We start with a nanobody set against UDP-glucose 4-epimerase from Cupriavidus sp. USMAA2-4, holding on mainly through CDR2 and CDR3. Every structure and binding outcome here is computed, not measured.

The target: MLGCLHNREASMANITLTTYRGIQVILEQKPGEDFCTGWIRYRDSRNGHPVSKPIQNDNGSSHFMSADDVVAAGRTLINTLFPAPE

The starting nanobody: QVQLQESGGGLVQAGSSLRLACAATGSTSGIMSMGWYRQAPGKQRGMVAIISRYGDIEYADSVKGRFTISRDNAKNTVYLQMNSLKPEDTATYYCHALSVDFSRGKLSVDNYWGQGTQVTVSS

Predicted starting complex, target first:
């Protein structure tokens, strides 16, 4: 990670793209990769501990070339794990 | 490459309302979210409200039900409607924009900040 002079450090692990229903959708790129990965992050309601789960596209791949696609897949995962209350 | 201009701060009595505005200009196509942070003397800058390009909104617990963030149809200006203001809302309010570009397989992330607008709430 070397970008703009004032942007970030090499250890930047993630960027929150949106917070959907209180759950973060996070984009990440590791050094040397030409794709991004996505994660959702929330706290377990039972014990309060942080949980991160990987986001996968429709093919089961965790490799994304678009931030918008990460958000779309992340929102789908959130709705699957936490169906909307009635 | 993104410039943020805040407006709308001032000195008001407790219980009053203010509306902040932040206009973004420049290379705005990569903006993923815009929002407001605030900093009181001796404290760290803290999130107040964020609205993403996807329409998802997050508020700090201390302002929920009193503050409303919105974005106009041009999507380059965000507003913070601040109702029922309290002395503890006194701070410098900073507009923030997160810009992300992932072209050609390389992620580039930029954080832009306005110069800040003072909000002072007297009892």
């Amino acid at each position: 990670m070397l970008g703009c002079l004032h942007n970030r450090e090499a250890s930047m692990a993630n960027i929150t793209l949106t917070t959907y229903r209180g759950i973060q959708v996070i984009l990440e790129q590791k050094p040397g990769e030409d794709f991004c990965t996505g994660w959702i992050r929330y706290r377990d309601s039972r014990n309060g501990h942080p949980v991160s789960k990987p986001i996968q596209n429709d093919n089961g791949s965790s490799h994304f070339m678009s931030a918008d696609d990460v958000v779309a897949a992340g929102r789908t995962l959130i709705n699957t794990l936490f169906p909307a209350p009635e | 490459q993104v410039q943020l201009q805040e407006s709308g701060g001032g000195l008001v009595q407790a219980g009053s309302s203010l509306r902040l505005a932040c206009a973004a200009t420049g290379s705005t196509s990569g903006i993923m979210s815009m929002g407001w942070y605030r900093q009181a003397p001796g404290k760290q800058r803290g999130m107040v409200a964020i609205i993403s390009r996807y329409g998802d909104i997050e508020y700090a617990d201390s302002v929920k039900g009193r503050f409303t963030i919105s974005r106009d149809n041009a999507k380059n200006t965000v507003y913070l409607q601040m109702n029922s203001l309290k002395p503890e809302d006194t701070a410098t309010y900073y507009c923030h924009a997160l810009s992300v570009d992932f072209s050609r397989g390389k992620l580039s992330v930029d954080n832009y900040w306005g110069q800040g607008t003072q909000v002072t709430v007297s009892s």

Numbering runs sequentially along each chain, with no antibody scheme. In CDR2, Ser52, Asp56 and Glu58 hydrogen-bond to a target strand at Thr18 and Thr19, while Tyr54 meets the target's helical Asp68 and Val71. In CDR1, Met32 rests on target Leu17. In CDR3, Leu98 and Val109 cover target Ile15, Phe102 lies against target Phe35, Cys36 and Met65, and the backbone at Gly105 and Leu107 bonds to target Gln29.

Each step makes one or more swaps in the current lead, the best nanobody so far.

## Step 1: positions 98, 105 and 109

Together, Leu98Phe, Gly105Asp and Val109Gly come out behind in the prediction. Position 105 trades its backbone bond to target Gln29 for a salt bridge with target Arg8, and Gly109 lets go of target Ile15. The nanobody shifts, and Phe102 loses its packing. We cannot single out one swap.

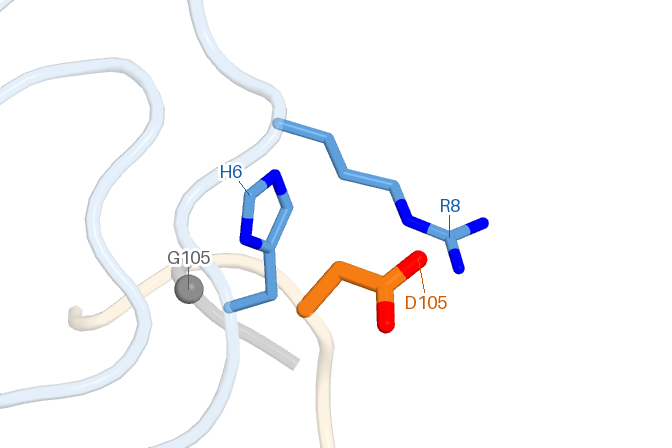
Gly105Asp near target His6 and Arg8, with the old binder laid onto the new pose: old residue gray, new orange, target blue. Throughout, dashed lines are the polar contacts of just the one model drawn; some don't hold up in repeat predictions, and the text doesn't count them.

## Step 2: positions 32, 56 and 106

Met32Phe, Asp56Gly and Lys106Ile come out far behind, with no reliable placement predicted. Glycine removes the carboxylate that bonded to target Thr18 and paired with target Arg75. That is a plausible cost, though the other swaps may contribute.

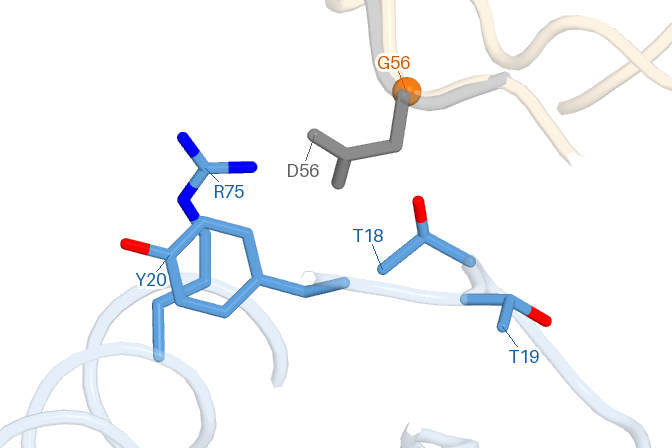
Asp56Gly overlaid on the earlier pose, with target Thr18, Thr19, Tyr20 and Arg75.

## Step 3: position 54

Tyr54Trp comes out ahead in the prediction. Tryptophan keeps tyrosine's contacts with target Thr18, Asp68 and Val71 and adds Leu17. Its larger ring probably covers more nonpolar surface while still hydrogen-bonding to Asp68. This becomes the current lead.

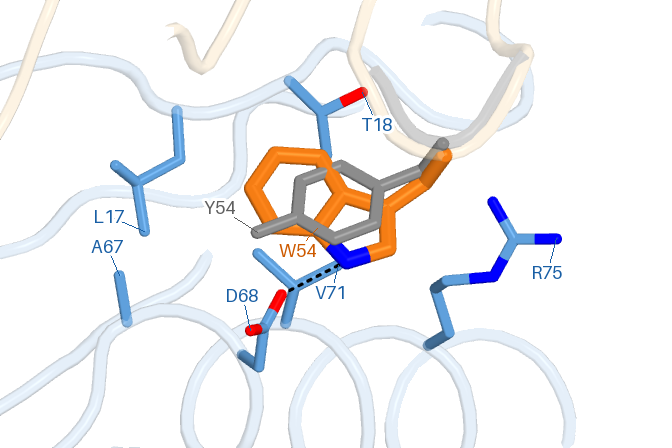
Tyr54Trp among target Leu17, Thr18, Asp68 and Val71.

## Step 4: positions 54, 56 and 102

With Trp54Tyr, Asp56Glu and Phe102Ser, the design falls far behind and has no dependable pose. Tyrosine supported a pose at the start, so the longer acid at 56 or the missing ring at 102 probably adds to the damage.

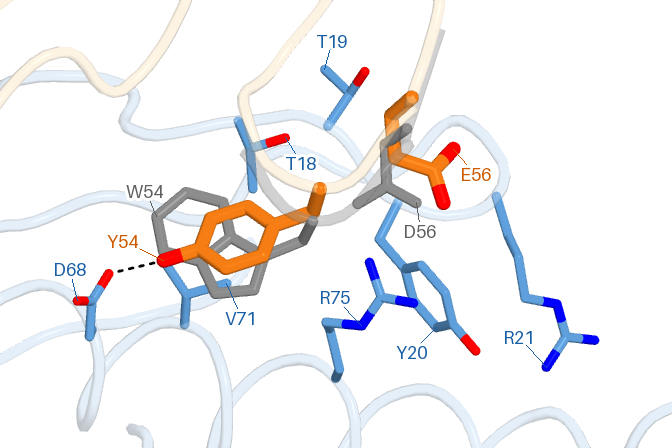
Trp54Tyr and Asp56Glu near target Thr18, Tyr20, Asp68 and Arg75.

## Step 5: position 53

Arg53Thr alone lands far behind in the prediction. In the current lead, Arg53 forms a salt bridge with target Asp68, which short, neutral threonine cannot replace. The variant cannot be placed confidently, suggesting that this charge pair helps anchor CDR2.

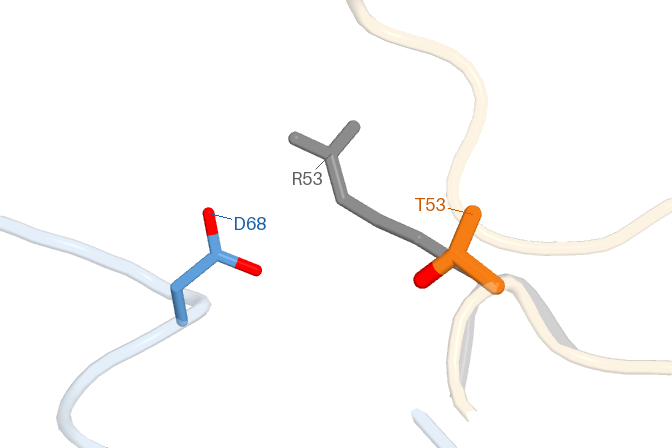
Arg53Thr overlaid on the earlier pose, beside target Asp68.

## Step 6: position 102

Phe102Leu comes out about level. Leucine stays against target Cys36 and Met65 and exchanges target Phe35 for Ser66. An aromatic ring seems unnecessary here, but without a gain, the current lead keeps phenylalanine.

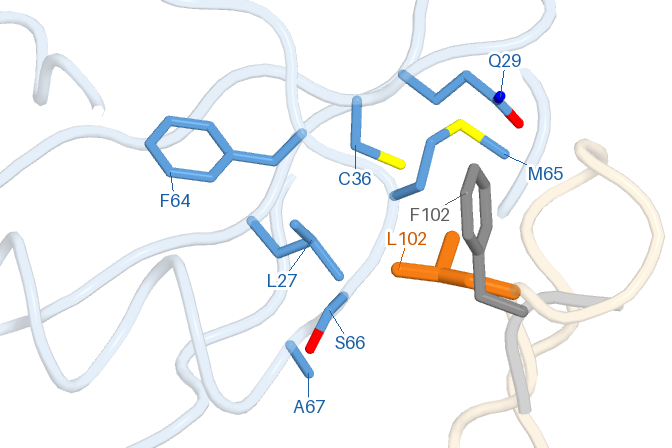
Phe102Leu with target Cys36, Met65 and Ser66.

## Step 7: positions 52, 105 and 109

The prediction puts Ser52Pro, Gly105Glu and Val109Ser far behind. The original residues touched target Thr18, Gln29 and Ile15 respectively, so several footholds change at once. With no trustworthy pose, we cannot tell which matters most.

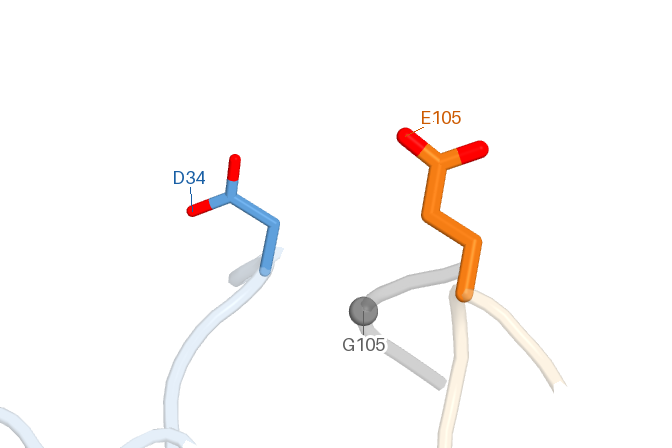
Gly105Glu overlaid on the earlier pose, near target Asp34.

## Step 8: position 102

Phe102Trp comes out behind. Tryptophan keeps target Cys36 and Met65 and reaches Leu27 and Ser66, but it loses target Phe35 and the nanobody moves. The bigger ring may fit only by displacing its surroundings.

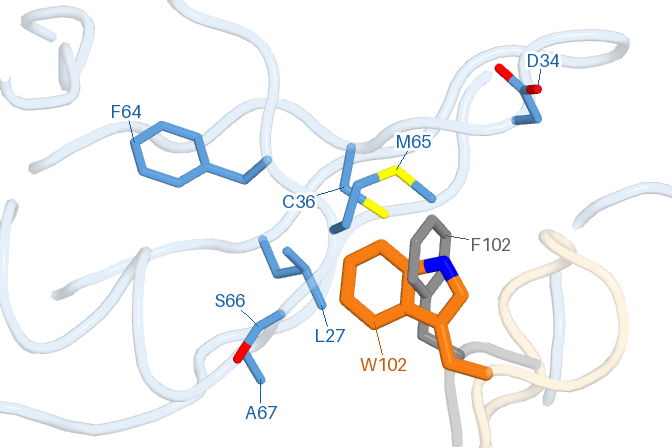
Phe102Trp among target Leu27, Cys36, Met65 and Ser66.

## Step 9: positions 101, 102 and 109

Asp101Leu, Phe102Ile and Val109Asn move ahead in the prediction. Ile102 sits against target Cys36, Met65 and Ser66, and Asn109 keeps valine's contact with target Ile15. Position 101 still has no stable partner.

Nearby, Val100 now touches target Ile15, Gly105 bonds backbone to backbone with target Phe35, and Lys106 bonds to the backbone of target Glu33. CDR3 appears better seated, though this step credits no individual swap. All three carry forward.

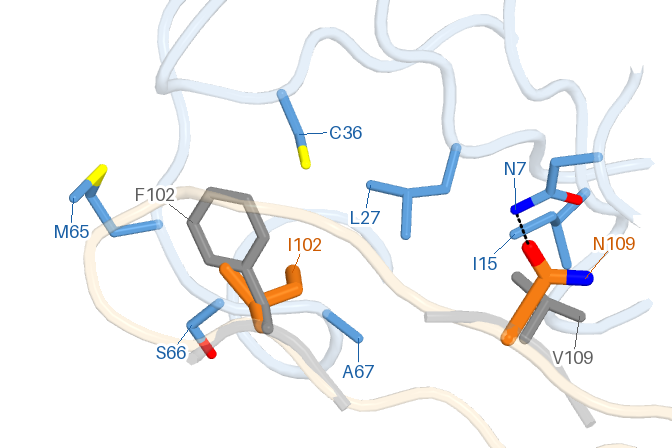
Phe102Ile and Val109Asn with target Ile15, Cys36, Met65 and Ser66.

## Step 10: position 100

Val100Ile falls behind the current lead. The slightly larger side chain keeps target Ile15 and adds target Leu27, so the contacts do not explain the predicted loss.

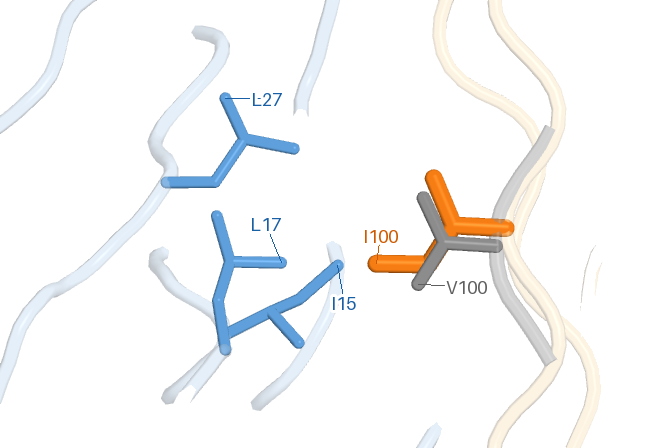
Val100Ile beside target Ile15, Leu17 and Leu27.

## Step 11: position 102

Ile102Phe comes out behind in the prediction. The ring regains target Phe35, but the pose changes, Gly105 loses its backbone bond to that residue, and Lys106 leaves target Asp34. This reversal isolates a benefit of isoleucine in the current lead, perhaps because it lets the neighbouring loop settle.

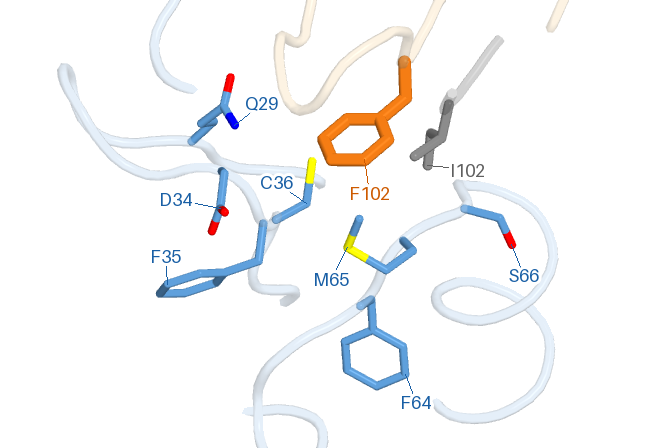
Ile102Phe with target Asp34, Phe35, Cys36 and Met65.

## Step 12: position 104

Arg104Ile drops far behind. Arginine only grazed target Asp34 and Met65, and isoleucine finds no lasting contact. Yet Gly105 loses its bonds to target Gln29 and Phe35, and Lys106 its bond to target Glu33. Arg104 may matter by supporting the loop's shape.

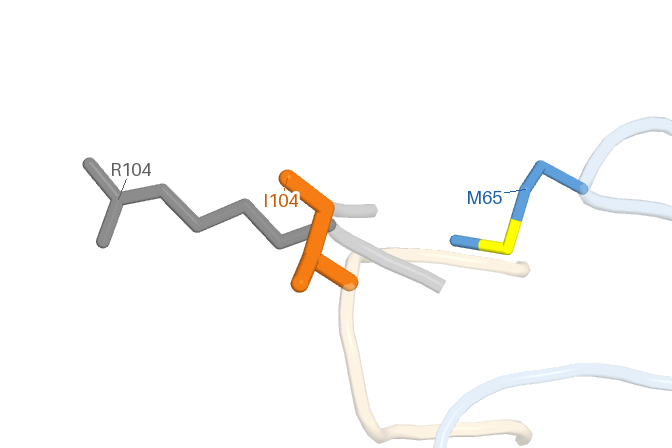
Arg104Ile near target Met65.

## Step 13: position 102

For Ile102Arg, the predicted result is far behind. Arginine bonds to the backbone of target Met65 but gives up isoleucine's packing, and the neighbouring loop loses contacts with target Glu33, Asp34 and Phe35. A long, charged side chain seems poorly suited to this largely nonpolar patch.

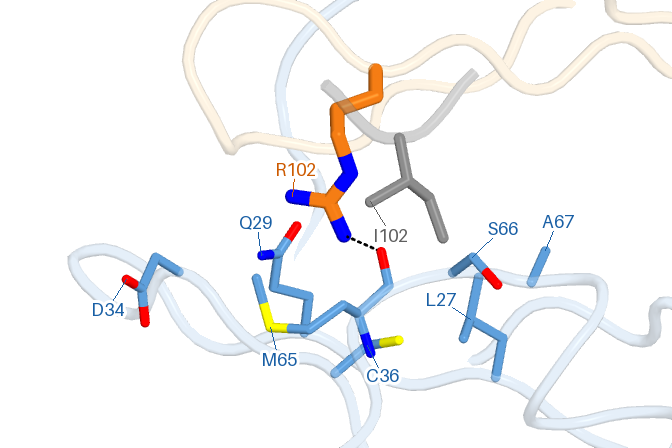
Ile102Arg among target Asp34, Cys36, Met65 and Ser66.

## Step 14: positions 52, 54 and 102

Ser52Thr, Trp54Gly and Ile102Leu come out far behind, leaving the placement uncertain. Removing the ring that spanned the target's strand and helix is the obvious suspect, but these swaps are not separated.

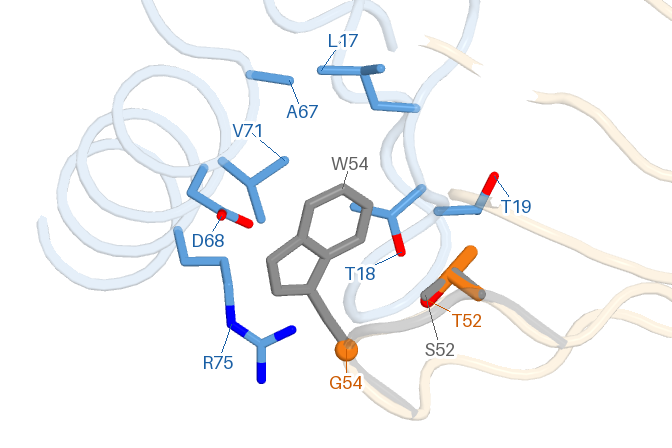
Trp54Gly and Ser52Thr overlaid on the earlier pose, with target Leu17, Thr18, Asp68 and Val71.

## Step 15: position 58

Glu58Pro ends up behind in the prediction. Proline still touches target Thr19 but loses glutamate's hydrogen bond to it, and Met32 slips off target Leu17. Either the missing bond or proline's constrained backbone could be responsible.

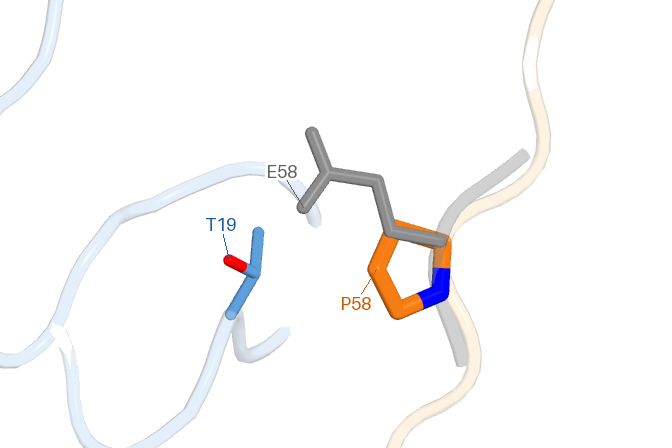
Glu58Pro beside target Thr19.

## Step 16: positions 98, 102 and 106

Combining Leu98Ile, Ile102Pro and Lys106Arg puts the design far behind. The nanobody repositions: Ile98 loses target Ile15, while Pro102 and Arg106 leave the former partners for target Leu5 and Glu9. Gly105 also loses its bond to target Gln29. The new contacts apparently cannot make up for the old ones.

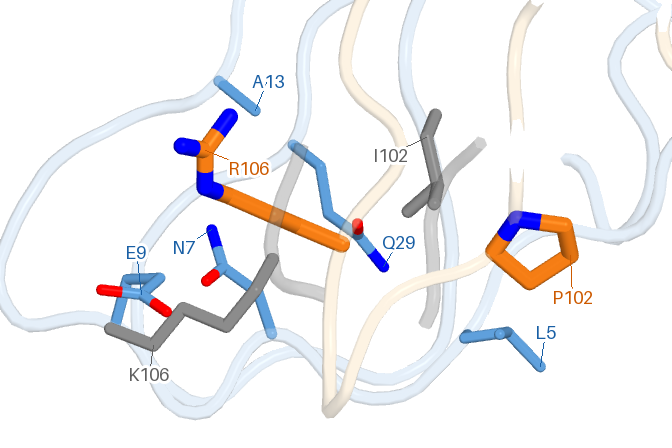
Lys106Arg and Ile102Pro near target Leu5 and Glu9, with the old binder laid onto the new pose.

## Step 17: position 52

Ser52Phe comes out behind. The ring keeps contact with target Thr18, and both it and Val100 gain target Leu17, but serine's hydrogen bond to Thr18 disappears. A small polar group seems worth more here than added packing.

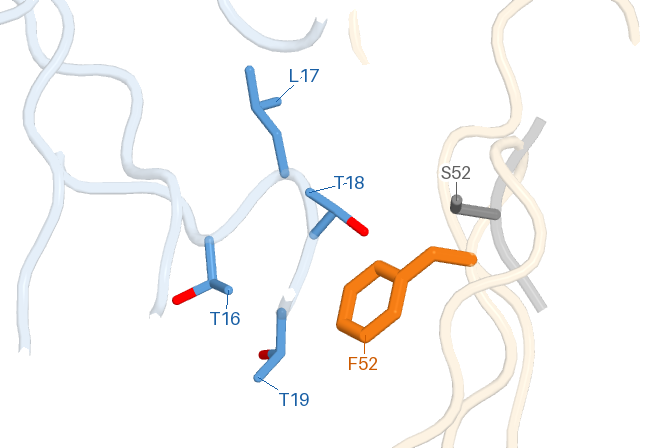
Ser52Phe along target Thr16, Leu17, Thr18 and Thr19.

## Step 18: position 32

Met32Asn comes out ahead in the prediction. Methionine lay against target Leu17 and Ala67; asparagine keeps Leu17 and hydrogen-bonds to its backbone, which plausibly explains the gain. Trp54 picks up target Ala67 and a backbone hydrogen bond to target Arg75, and Val100 reaches target Leu17, although Leu98 and Leu107 shed some packing. Asn32 joins the current lead.

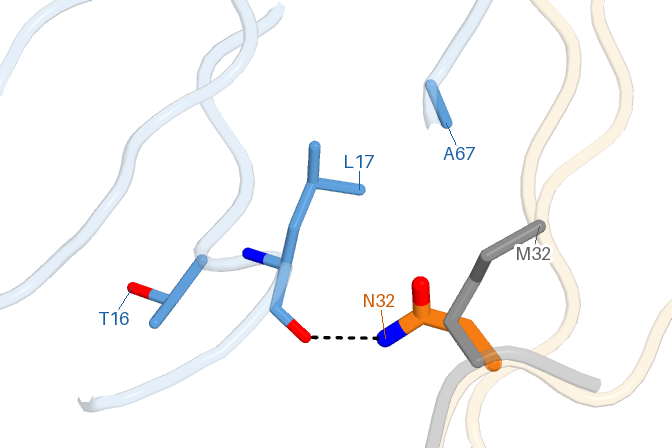
Met32Asn with target Thr16, Leu17 and Ala67.

## Step 19: position 32

Asn32Tyr falls behind. Leu98 and Leu107 recover their packing, but the bond to the backbone of target Leu17 is gone. Tyrosine bonds instead to target Asp68, while Trp54 loses its bonds to target Asp68 and Arg75. The two rings may be competing.

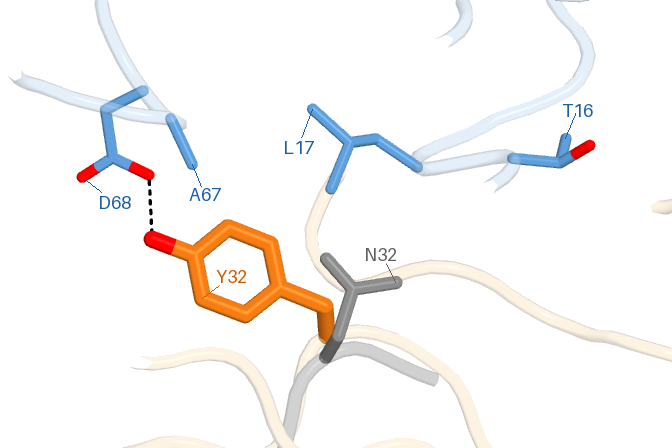
Asn32Tyr near target Leu17, Ala67 and Asp68.

## What this target wants

The best design is the one from step 18, far ahead of the start in the prediction and with a confidently modelled interface. It carries Met32Asn, Tyr54Trp, Asp101Leu, Phe102Ile and Val109Asn.

Its sequence: QVQLQESGGGLVQAGSSLRLACAATGSTSGINSMGWYRQAPGKQRGMVAIISRWGDIEYADSVKGRFTISRDNAKNTVYLQMNSLKPEDTATYYCHALSVLISRGKLSNDNYWGQGTQVTVSS

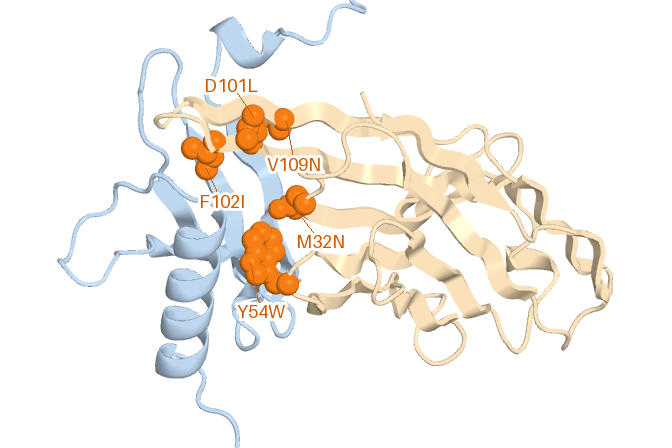
The final complex, with the target pale blue, the binder pale orange and side chains changed from the start as orange spheres.

Along the target strand from Leu17 to Thr19, the predictions favor hydrogen-bonding side chains: the binder's Asn32, Ser52, Asp56 and Glu58. At the target helix, they favor the broad ring of Trp54, flanked by Arg53 and Asp56 pairing with target Asp68 and Arg75.

In CDR3, they favor compact nonpolar residues, with Val100 against target Ile15 and Leu17, and Ile102 against target Cys36 and Met65. They also favor keeping Arg104 through Leu107, a stretch that hydrogen-bonds to target Gln29 and the adjacent loop's backbone. The separate value of Leu101 and Asn109 is unknown.

The predictions argue against aromatic rings at 32 and 52, a larger residue at 100, bulk or positive charge at 102, proline at 58, and losing the arginine at 53 or 104. On this surface, added packing tends not to repay a lost hydrogen bond.